Client: The target is gamma-glutamylcyclotransferase from Phaeodactylibacter sp.

Target sequence: MNTNLFVYGTLLQPLTTRVGQYLRGNSELLGDAFVPGRLHDLGRYPGLWYDAGSPKRIYGQVFRLYSPEQVLKALDHYEGIDPATPSQNEYRREEVLANLNLRPTRCWCYVLNHPPDGLPEIFCGNYLDYISGSGLHRDFLDTV

Starting minibinder: MARPLEPAELLTADGRIVVISFKLFDADGDRPSDAAYERAREAGVPSPQAVDDAYERFLRLLQ

Here is the predicted structure of the unmutated complex.
Amino acid sequence: MNTNLFVYGTLLQPLTTRVGQYLRGNSELLGDAFVPGRLHDLGRYPGLWYDAGSPKRIYGQVFRLYSPEQVLKALDHYEGIDPATPSQNEYRREEVLANLNLRPTRCWCYVLNHPPDGLPEIFCGNYLDYISGSGLHRDFLDTV
Amino acid sequence: MARPLEPAELLTADGRIVVISFKLFDADGDRPSDAAYERAREAGVPSPQAVDDAYERFLRLLQ
Repeated sequence: MNTNLFVYGTLLQPLTTRVGQYLRGNSELLGDAFVPGRLHDLGRYPGLWYDAGSPKRIYGQVFRLYSPEQVLKALDHYEGIDPATPSQNEYRREEVLANLNLRPTRCWCYVLNHPPDGLPEIFCGNYLDYISGSGLHRDFLDTV
Repeated sequence: MARPLEPAELLTADGRIVVISFKLFDADGDRPSDAAYERAREAGVPSPQAVDDAYERFLRLLQ
């Protein structure tokens, strides 16, 4: 089984999500990486439309999993993957080719299962930059 | 065919098993978000306690 995982959103180091901390306690960070595609804002978390032909770079991190079967089981639950309804899931887990230190590296990745028509694009392709700068909107702050 | 529910599995009122995303917990990390309860209700899960129980099963998976 492939031991590498590329993450681009809520699982990124140094975010303090509980599942992100679980990932980091059960893996080794190999480094910063990018994949070709588009990154979209799904309201509370991002989604990657993976596209090997895209000139855009979506930045993230590659982790080598100590126990890939165990860790991916937990992450599949986190990402809401229901094997009984694969066409209805928001994400699917598939292998992508990430550029890690100028080396093409096969990684598992949770990618959008459907075209993200109408969802805002994160043009910089970097989720940490997006949420630290102007990624949070008035709409998000107006919730009561 | 009554089996123990896997983490993230919820039983609907009409007897189906559905999975909800636990990504909705990560905004604060401490409990299911309001969106998780809403999605479970929309899927036909009659009790918010079922969502709490699923979250506890998921947390045990992470230990």

Consultant: Every structure and binding outcome here is a computed prediction, with no measurement behind it.

Client: The first trial changes the binder's phenylalanine 22 to methionine, alanine 27 to leucine and aspartate 28 to glutamine. Only Phe22 has steady contacts, with target His77 and Tyr78. True or false: predicted binding changes very little.

Consultant: False; predicted binding improves greatly, and this becomes the template, the design that further mutations build on. Met22 keeps the packing, while its backbone hydrogen bond moves from target Tyr78 to His77. Leu27 bonds backbone to backbone with target Thr143 and rests against Val144. Gln28 hydrogen-bonds to the backbone of target Thr16 and Leu141. The loop's new grip on the target's C-terminal end probably outweighs lost packing at target Arg18 and Val19, though no mutation is tested alone.

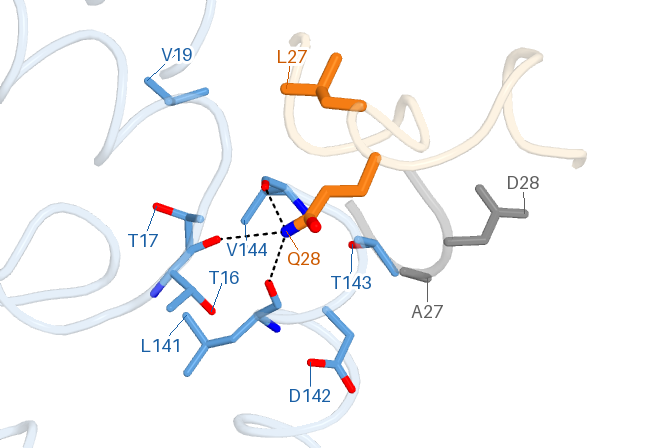
Aspartate 28 to glutamine and alanine 27 to leucine near target Thr16, Thr143 and Val144, with the old binder overlaid on the new pose, old side chains gray, new ones orange and target residues blue. Each close-up shows one of several predicted models, with close polar atoms joined by dashes; only those that persist from model to model count as bonds in the text.

Client: Next come glutamate 6 to aspartate, phenylalanine 25 to tyrosine and leucine 27 to glutamine. Glu6 forms a salt bridge with target Lys73, Phe25 grazes target Thr143, and Leu27 holds target Thr143 and Val144. True or false: these would boost predicted affinity.

Consultant: False; it drops sharply, so the template stays. No reliable bound arrangement emerges. The shorter aspartate may not reach the lysine, and polar glutamine may suit the valine poorly.

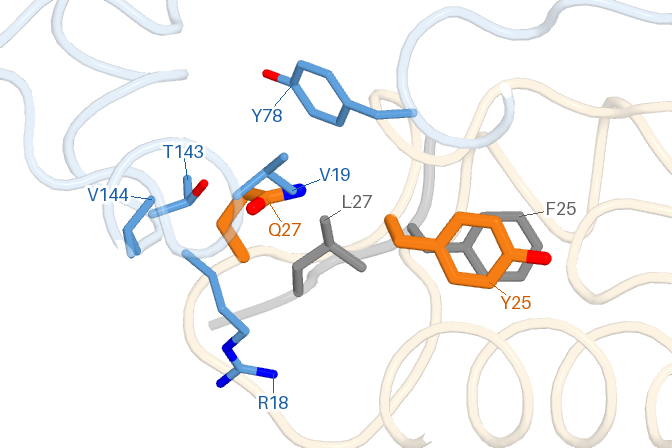
Leucine 27 to glutamine and phenylalanine 25 to tyrosine, with target Arg18, Thr143 and Val144.

Client: Take aspartate 26 to serine and leucine 61 to proline. Asp26 brushes target Thr143, and Leu61 sits against target Ala74. How does predicted affinity change?

Consultant: It falls steeply, and the binder cannot be placed with confidence. Position 61 lies in the binder's second helix, which proline, lacking a backbone amide hydrogen, probably distorts.

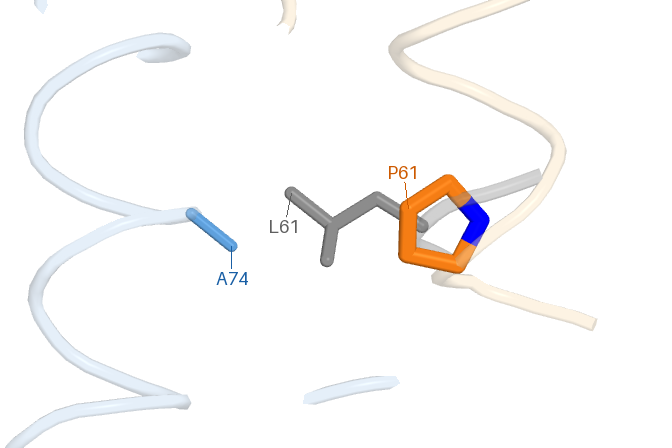
Leucine 61 to proline beside target Ala74.

Client: Now methionine 22 to valine, leucine 27 to isoleucine and phenylalanine 58 to proline. Met22 and Phe58 both meet target His77 and Tyr78, and Leu27 meets target Val144. True or false: modelled binding stays close to the template's.

Consultant: False; modelled binding deteriorates badly, leaving no trustworthy complex. Proline removes an aromatic contact and may break the helix, while the beta-branched replacements could strain the loop.

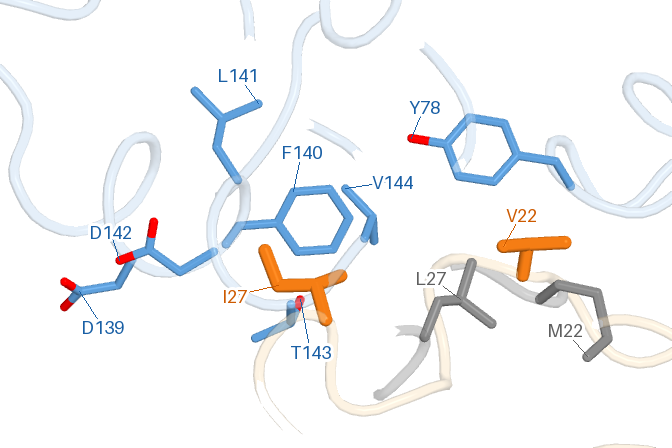
Leucine 27 to isoleucine and methionine 22 to valine, overlaid on the template's pose, with target Tyr78, Phe140 and Val144.

Client: Consider aspartate 26 to glutamate, tyrosine 55 to methionine and leucine 61 to glutamate. Asp26 skims target Thr143, Tyr55 has no steady partner, and Leu61 touches target Ala74. True or false: expected affinity increases.

Consultant: True, it goes up, and this becomes the template. Glu61 still touches target Ala74 and adds a hydrogen bond to His77, while Glu26 settles against target Thr143. Met55 makes no steady contact. Elsewhere, binder Pro7 gains a backbone hydrogen bond to target His77, and binder Phe58 regains target Val19. Glutamate may suit position 61 because its stem packs while its tip bonds, but its share of the gain is unknown.

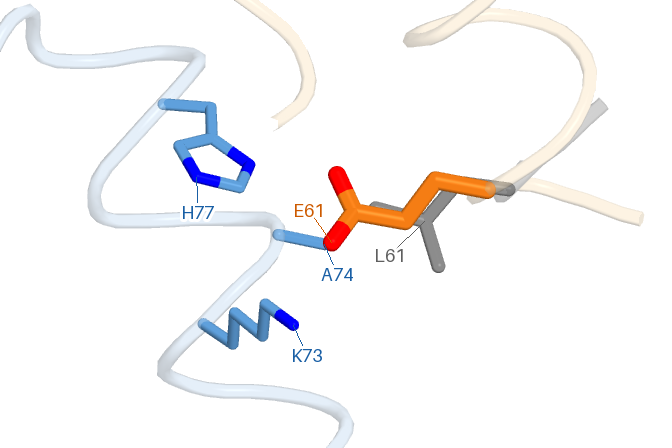
Leucine 61 to glutamate, with target Lys73, Ala74 and His77.

Client: This trial has valine 18 to histidine, phenylalanine 58 to isoleucine and leucine 59 to arginine. Binder Val18 and Leu59 only graze target Asp82 and Arg18 respectively, while Phe58 nestles among target Val19, Ala74, His77 and Tyr78. Describe the change in predicted affinity.

Consultant: It falls a long way, with no dependable placement. Isoleucine is hydrophobic but probably cannot cover that patch as a broad ring does. Arginine might also repel target Arg18.

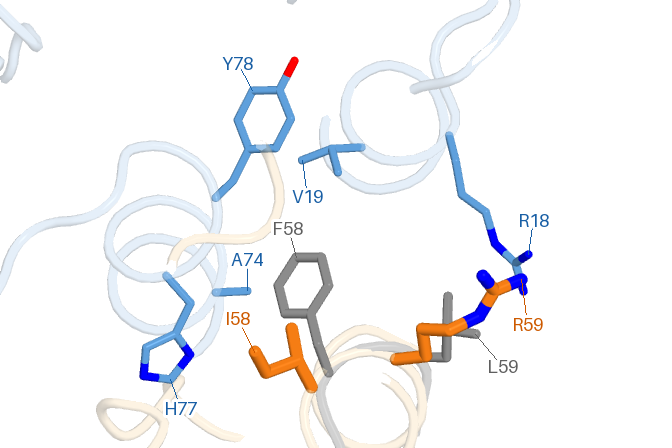
Phenylalanine 58 to isoleucine and leucine 59 to arginine, overlaid on the template's pose, with target Arg18, His77 and Tyr78.

Client: What about glycine 29 to threonine and alanine 43 to leucine? Neither old residue steadily touches the target. True or false: predicted binding hardly moves.

Consultant: False; predicted binding improves, and both mutations join the template. Neither new residue makes steady contact, and binder Pro7 loses its hydrogen bond to target His77, so the contacts don't explain the gain.

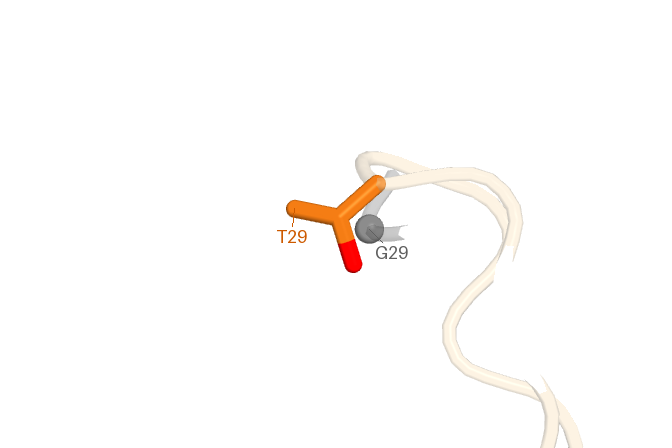
Glycine 29 to threonine, with no target residue close enough to draw.

Client: Then alanine 2 to arginine, serine 47 to aspartate and aspartate 52 to alanine, all at positions without steady target contact. True or false: these would raise computed affinity.

Consultant: True, it rises, and the template takes all three. The new residues also lack steady contacts. Binder Pro7 recovers its bond to target His77, and Leu27 loses packing against target Tyr78. An indirect effect on shape or charge is possible, but the cause is unclear.

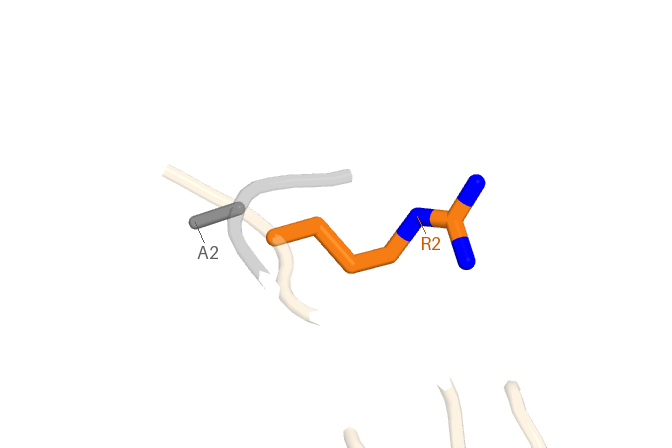
Alanine 2 to arginine, with no target residue near enough to show.

Client: Try isoleucine 20 to histidine and phenylalanine 25 to leucine. Ile20 lightly touches target His77, and Phe25 skims target Thr143 and Val144. What happens to predicted affinity?

Consultant: It drops heavily, and no convincing complex forms. Such faint contacts hardly explain that; perhaps these side chains support the binding loop's shape.

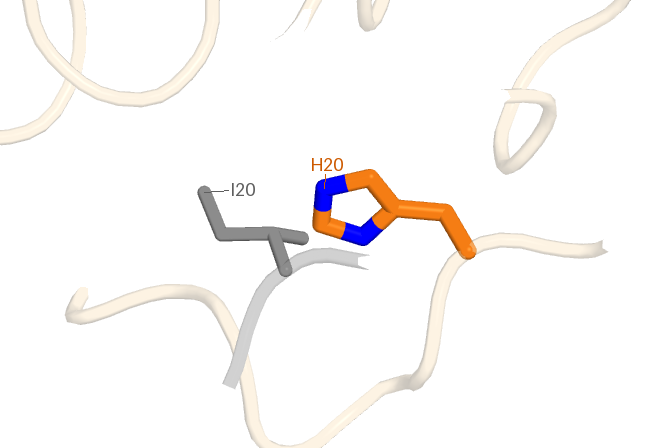
Isoleucine 20 to histidine, overlaid on the template's pose, with no target residue in drawing range.

Client: Next are alanine 8 to valine, glutamate 61 to isoleucine and leucine 62 to isoleucine. Ala8 touches target His77, Glu61 hydrogen-bonds to it, and Leu62 leans on target Tyr22. True or false: modelled binding changes very little.

Consultant: False; modelled binding becomes much worse. Val8 still meets target His77, and Ile62 meets target Arg18 and Tyr22, but Ile61 only brushes target Tyr22 and Ala74. Its hydrogen bond is gone, as are those from binder Pro7 to target His77 and binder Val19 to target Asp82. Hydrophobic contact apparently cannot replace these polar links.

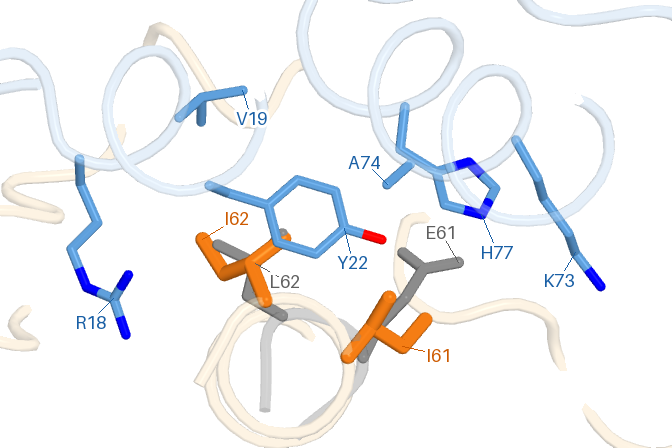
Leucine 62 to isoleucine and glutamate 61 to isoleucine, with target Arg18, Tyr22, Ala74 and His77.

Client: Now glutamine 28 to aspartate and glutamate 61 to leucine. In this template, Gln28 bonds to the backbone of target Thr16, Thr143 and Val144, and Glu61 engages target Ala74 and His77. True or false: predicted affinity gets a boost.

Consultant: False; it goes down sharply. Asp28 merely rests on target Thr143, and Leu61 on target Ala74. Both lose their hydrogen bonds, which is the likely cost. Aspartate is shorter than glutamine, and its charged side chain cannot donate to backbone oxygens.

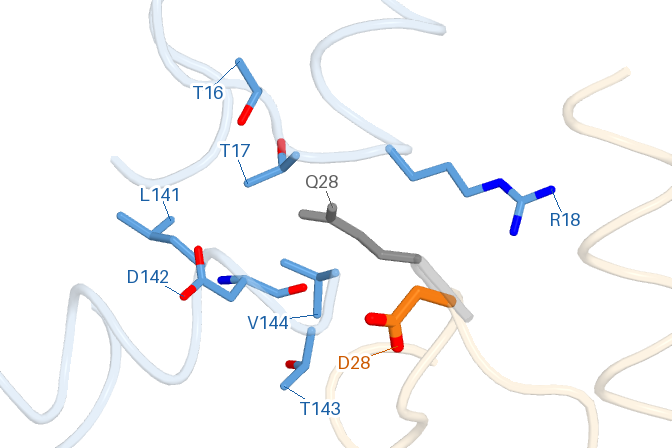
Glutamine 28 to aspartate, with target Thr16, Thr143 and Val144.

Client: Take valine 18 to asparagine, glutamate 26 to glutamine and leucine 62 to phenylalanine. Val18 grazes target Asp82, Glu26 now just skims target Thr143, and Leu62 contacts target Tyr22. How does expected affinity respond?

Consultant: It falls far below the template's, and the binder's position is uncertain. Phenylalanine may crowd the tyrosine, or asparagine may weaken the binder strand that holds position 18.

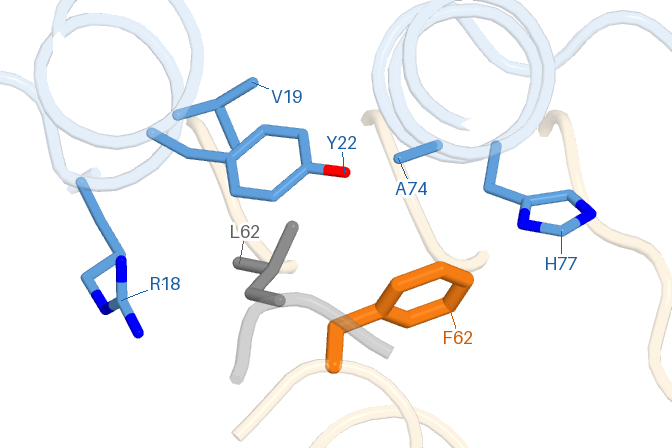
Leucine 62 to phenylalanine, overlaid on the template's pose, with target Arg18, Val19 and Tyr22.

Client: Consider glutamine 28 to leucine, glutamate 61 to serine and leucine 62 to phenylalanine. Gln28 links target Thr16 and Val144, Glu61 bonds to target His77, and Leu62 meets target Tyr22. True or false: computed binding is about the same.

Consultant: False; computed binding deteriorates severely, without a credible pose. Leucine's side chain cannot hydrogen-bond, and serine probably falls short of the histidine. Phe62 again accompanies a loss, but is not isolated.

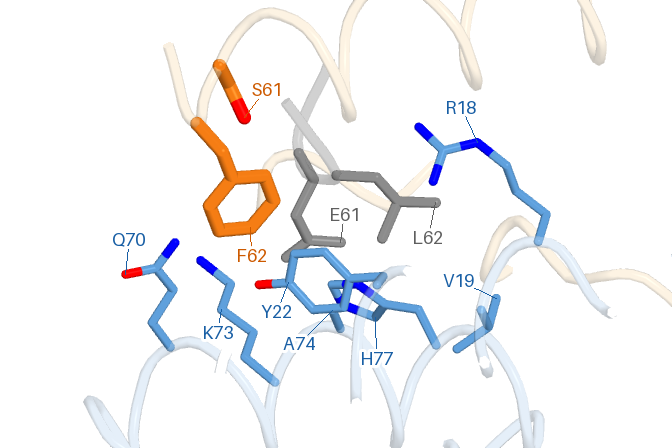
Leucine 62 to phenylalanine and glutamate 61 to serine, overlaid on the template's pose, with target Tyr22, Ala74 and His77.

Client: This trial combines glutamate 6 to glutamine, phenylalanine 58 to glutamate and glutamate 61 to lysine. Glu6 pairs with target Lys73, while Phe58 and Glu61 both contact target Ala74 and His77. True or false: these would lift predicted affinity.

Consultant: False; it plunges, and no arrangement is reliable. Plausible causes are neutralizing the salt bridge, putting charge into a largely hydrophobic patch, and bringing lysine near target Lys73.

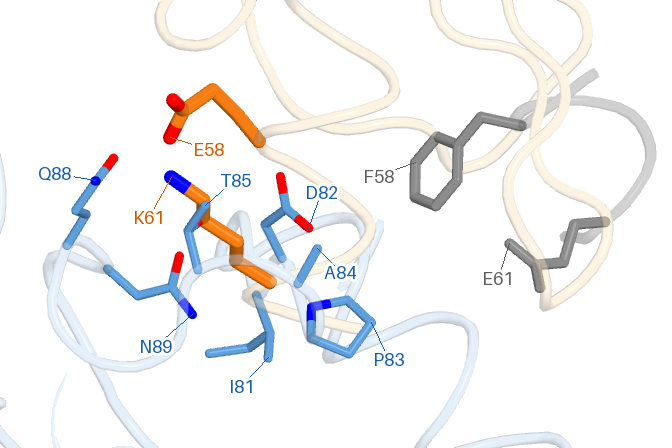
Phenylalanine 58 to glutamate and glutamate 61 to lysine, overlaid on the template's pose, with target Ile81, Asp82 and Gln88.

Client: Then alanine 8 to leucine, leucine 27 to isoleucine and glutamate 61 to lysine. Ala8 and Glu61 contact target His77, and Leu27 lies against target Arg18 and Val144. Describe the predicted change in affinity.

Consultant: Predicted affinity falls greatly, with no well-defined complex. A bulkier residue at 8 and a reversed charge at 61 may disturb the fit around the histidine, and isoleucine could shift the loop.

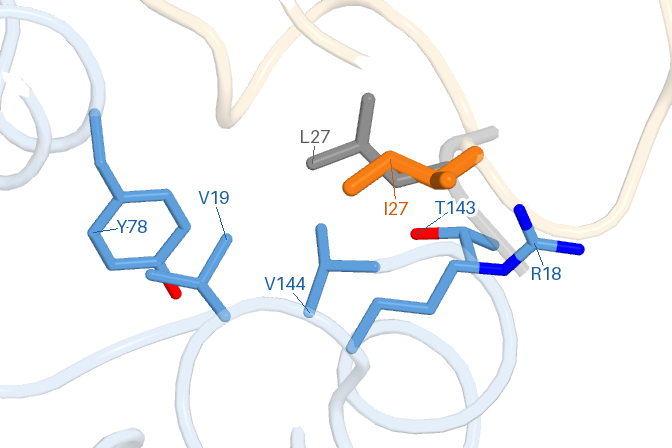
Leucine 27 to isoleucine, with target Arg18, Thr143 and Val144.

Client: What about lysine 23 to methionine, glutamine 28 to asparagine and leucine 62 to isoleucine? Lys23 lies along target Tyr45, Tyr78 and Phe140 and forms a salt bridge with Glu79. Gln28 links target Thr16 and Val144, and Leu62 touches target Tyr22. True or false: modelled binding barely differs.

Consultant: False; modelled binding is far weaker, and the placement is unreliable. Methionine resembles lysine's stem but lacks its charge, and asparagine keeps glutamine's amide with less reach. Either could matter, as could the branching of Ile62.

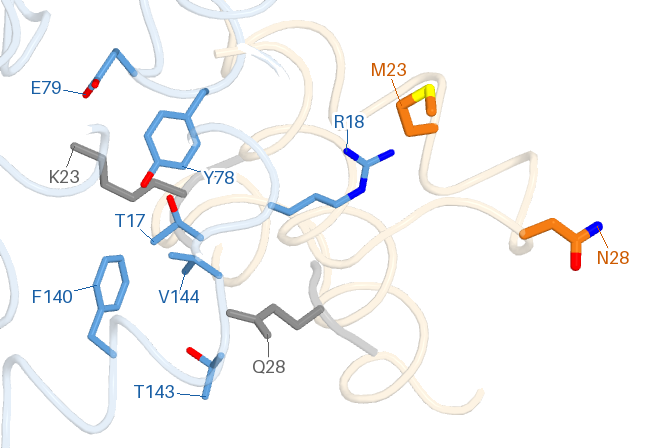
Lysine 23 to methionine and glutamine 28 to asparagine, overlaid on the template's pose, with target Tyr78, Glu79, Phe140 and Val144.

Client: Now alanine 8 to valine, isoleucine 20 to tyrosine and serine 21 to leucine. Ala8 rests on target His77, Ile20 grazes it, and Ser21 hydrogen-bonds to the backbone of target Tyr78. True or false: expected affinity improves.

Consultant: False; it goes down steeply, with no clear bound position. Leucine lacks serine's hydroxyl, and all three replacements are larger, so they may crowd a close-fitting region.

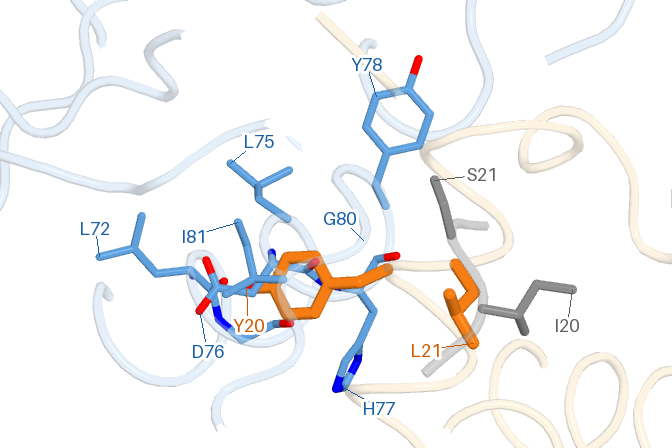
Serine 21 to leucine and isoleucine 20 to tyrosine, overlaid on the template's pose, with target His77, Tyr78 and Gly80.

Client: Which design comes out best overall?

Consultant: The template from the eighth trial, which also carries the mutations of the first, fifth and seventh. It is predicted to bind far better than the start, with a confidently modelled interface.

Its sequence: MRRPLEPAELLTADGRIVVISMKLFELQTDRPSDAAYERARELGVPDPQAVADAMERFLRELQ

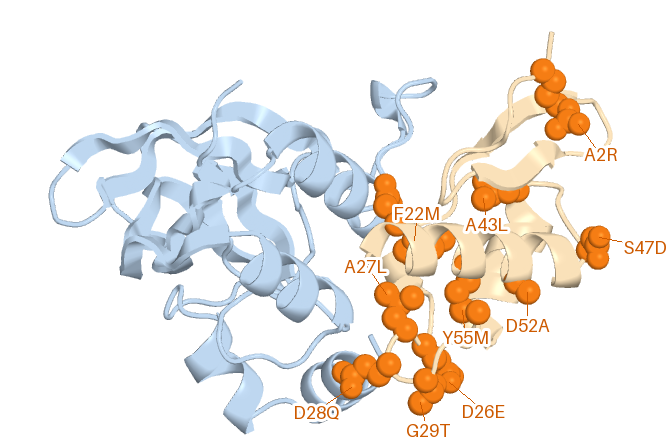
The whole final complex, with the target pale blue, the binder pale orange and side chains that differ from the start as orange spheres.

Client: So what does this target want from a binder?

Consultant: The predictions favor a close fit around target His77 and Tyr78. The binder supplies an aromatic Phe58, a small Ala8, hydrogen-bonding side chains at Ser21 and Glu61, and backbone bonds from Pro7, Met22 and Lys23. Complementary charges flank this center, with binder Glu6 facing target Lys73 and binder Lys23 facing target Glu79. At the edges, binder Val19 meets target Gly80 and Asp82, and binder Leu62 meets target Tyr22.

They also favor a hold on target Thr143 and Val144, through a hydrophobic leucine at binder position 27 and a long amide at 28 that reaches target Thr16.

They disfavor variants that put proline in the second helix, remove the ring at 58, give up hydrogen bonds or salt bridges, or add bulk at 8, 21 or 62. Because the mutations all come in groups, each single-position preference remains an inference.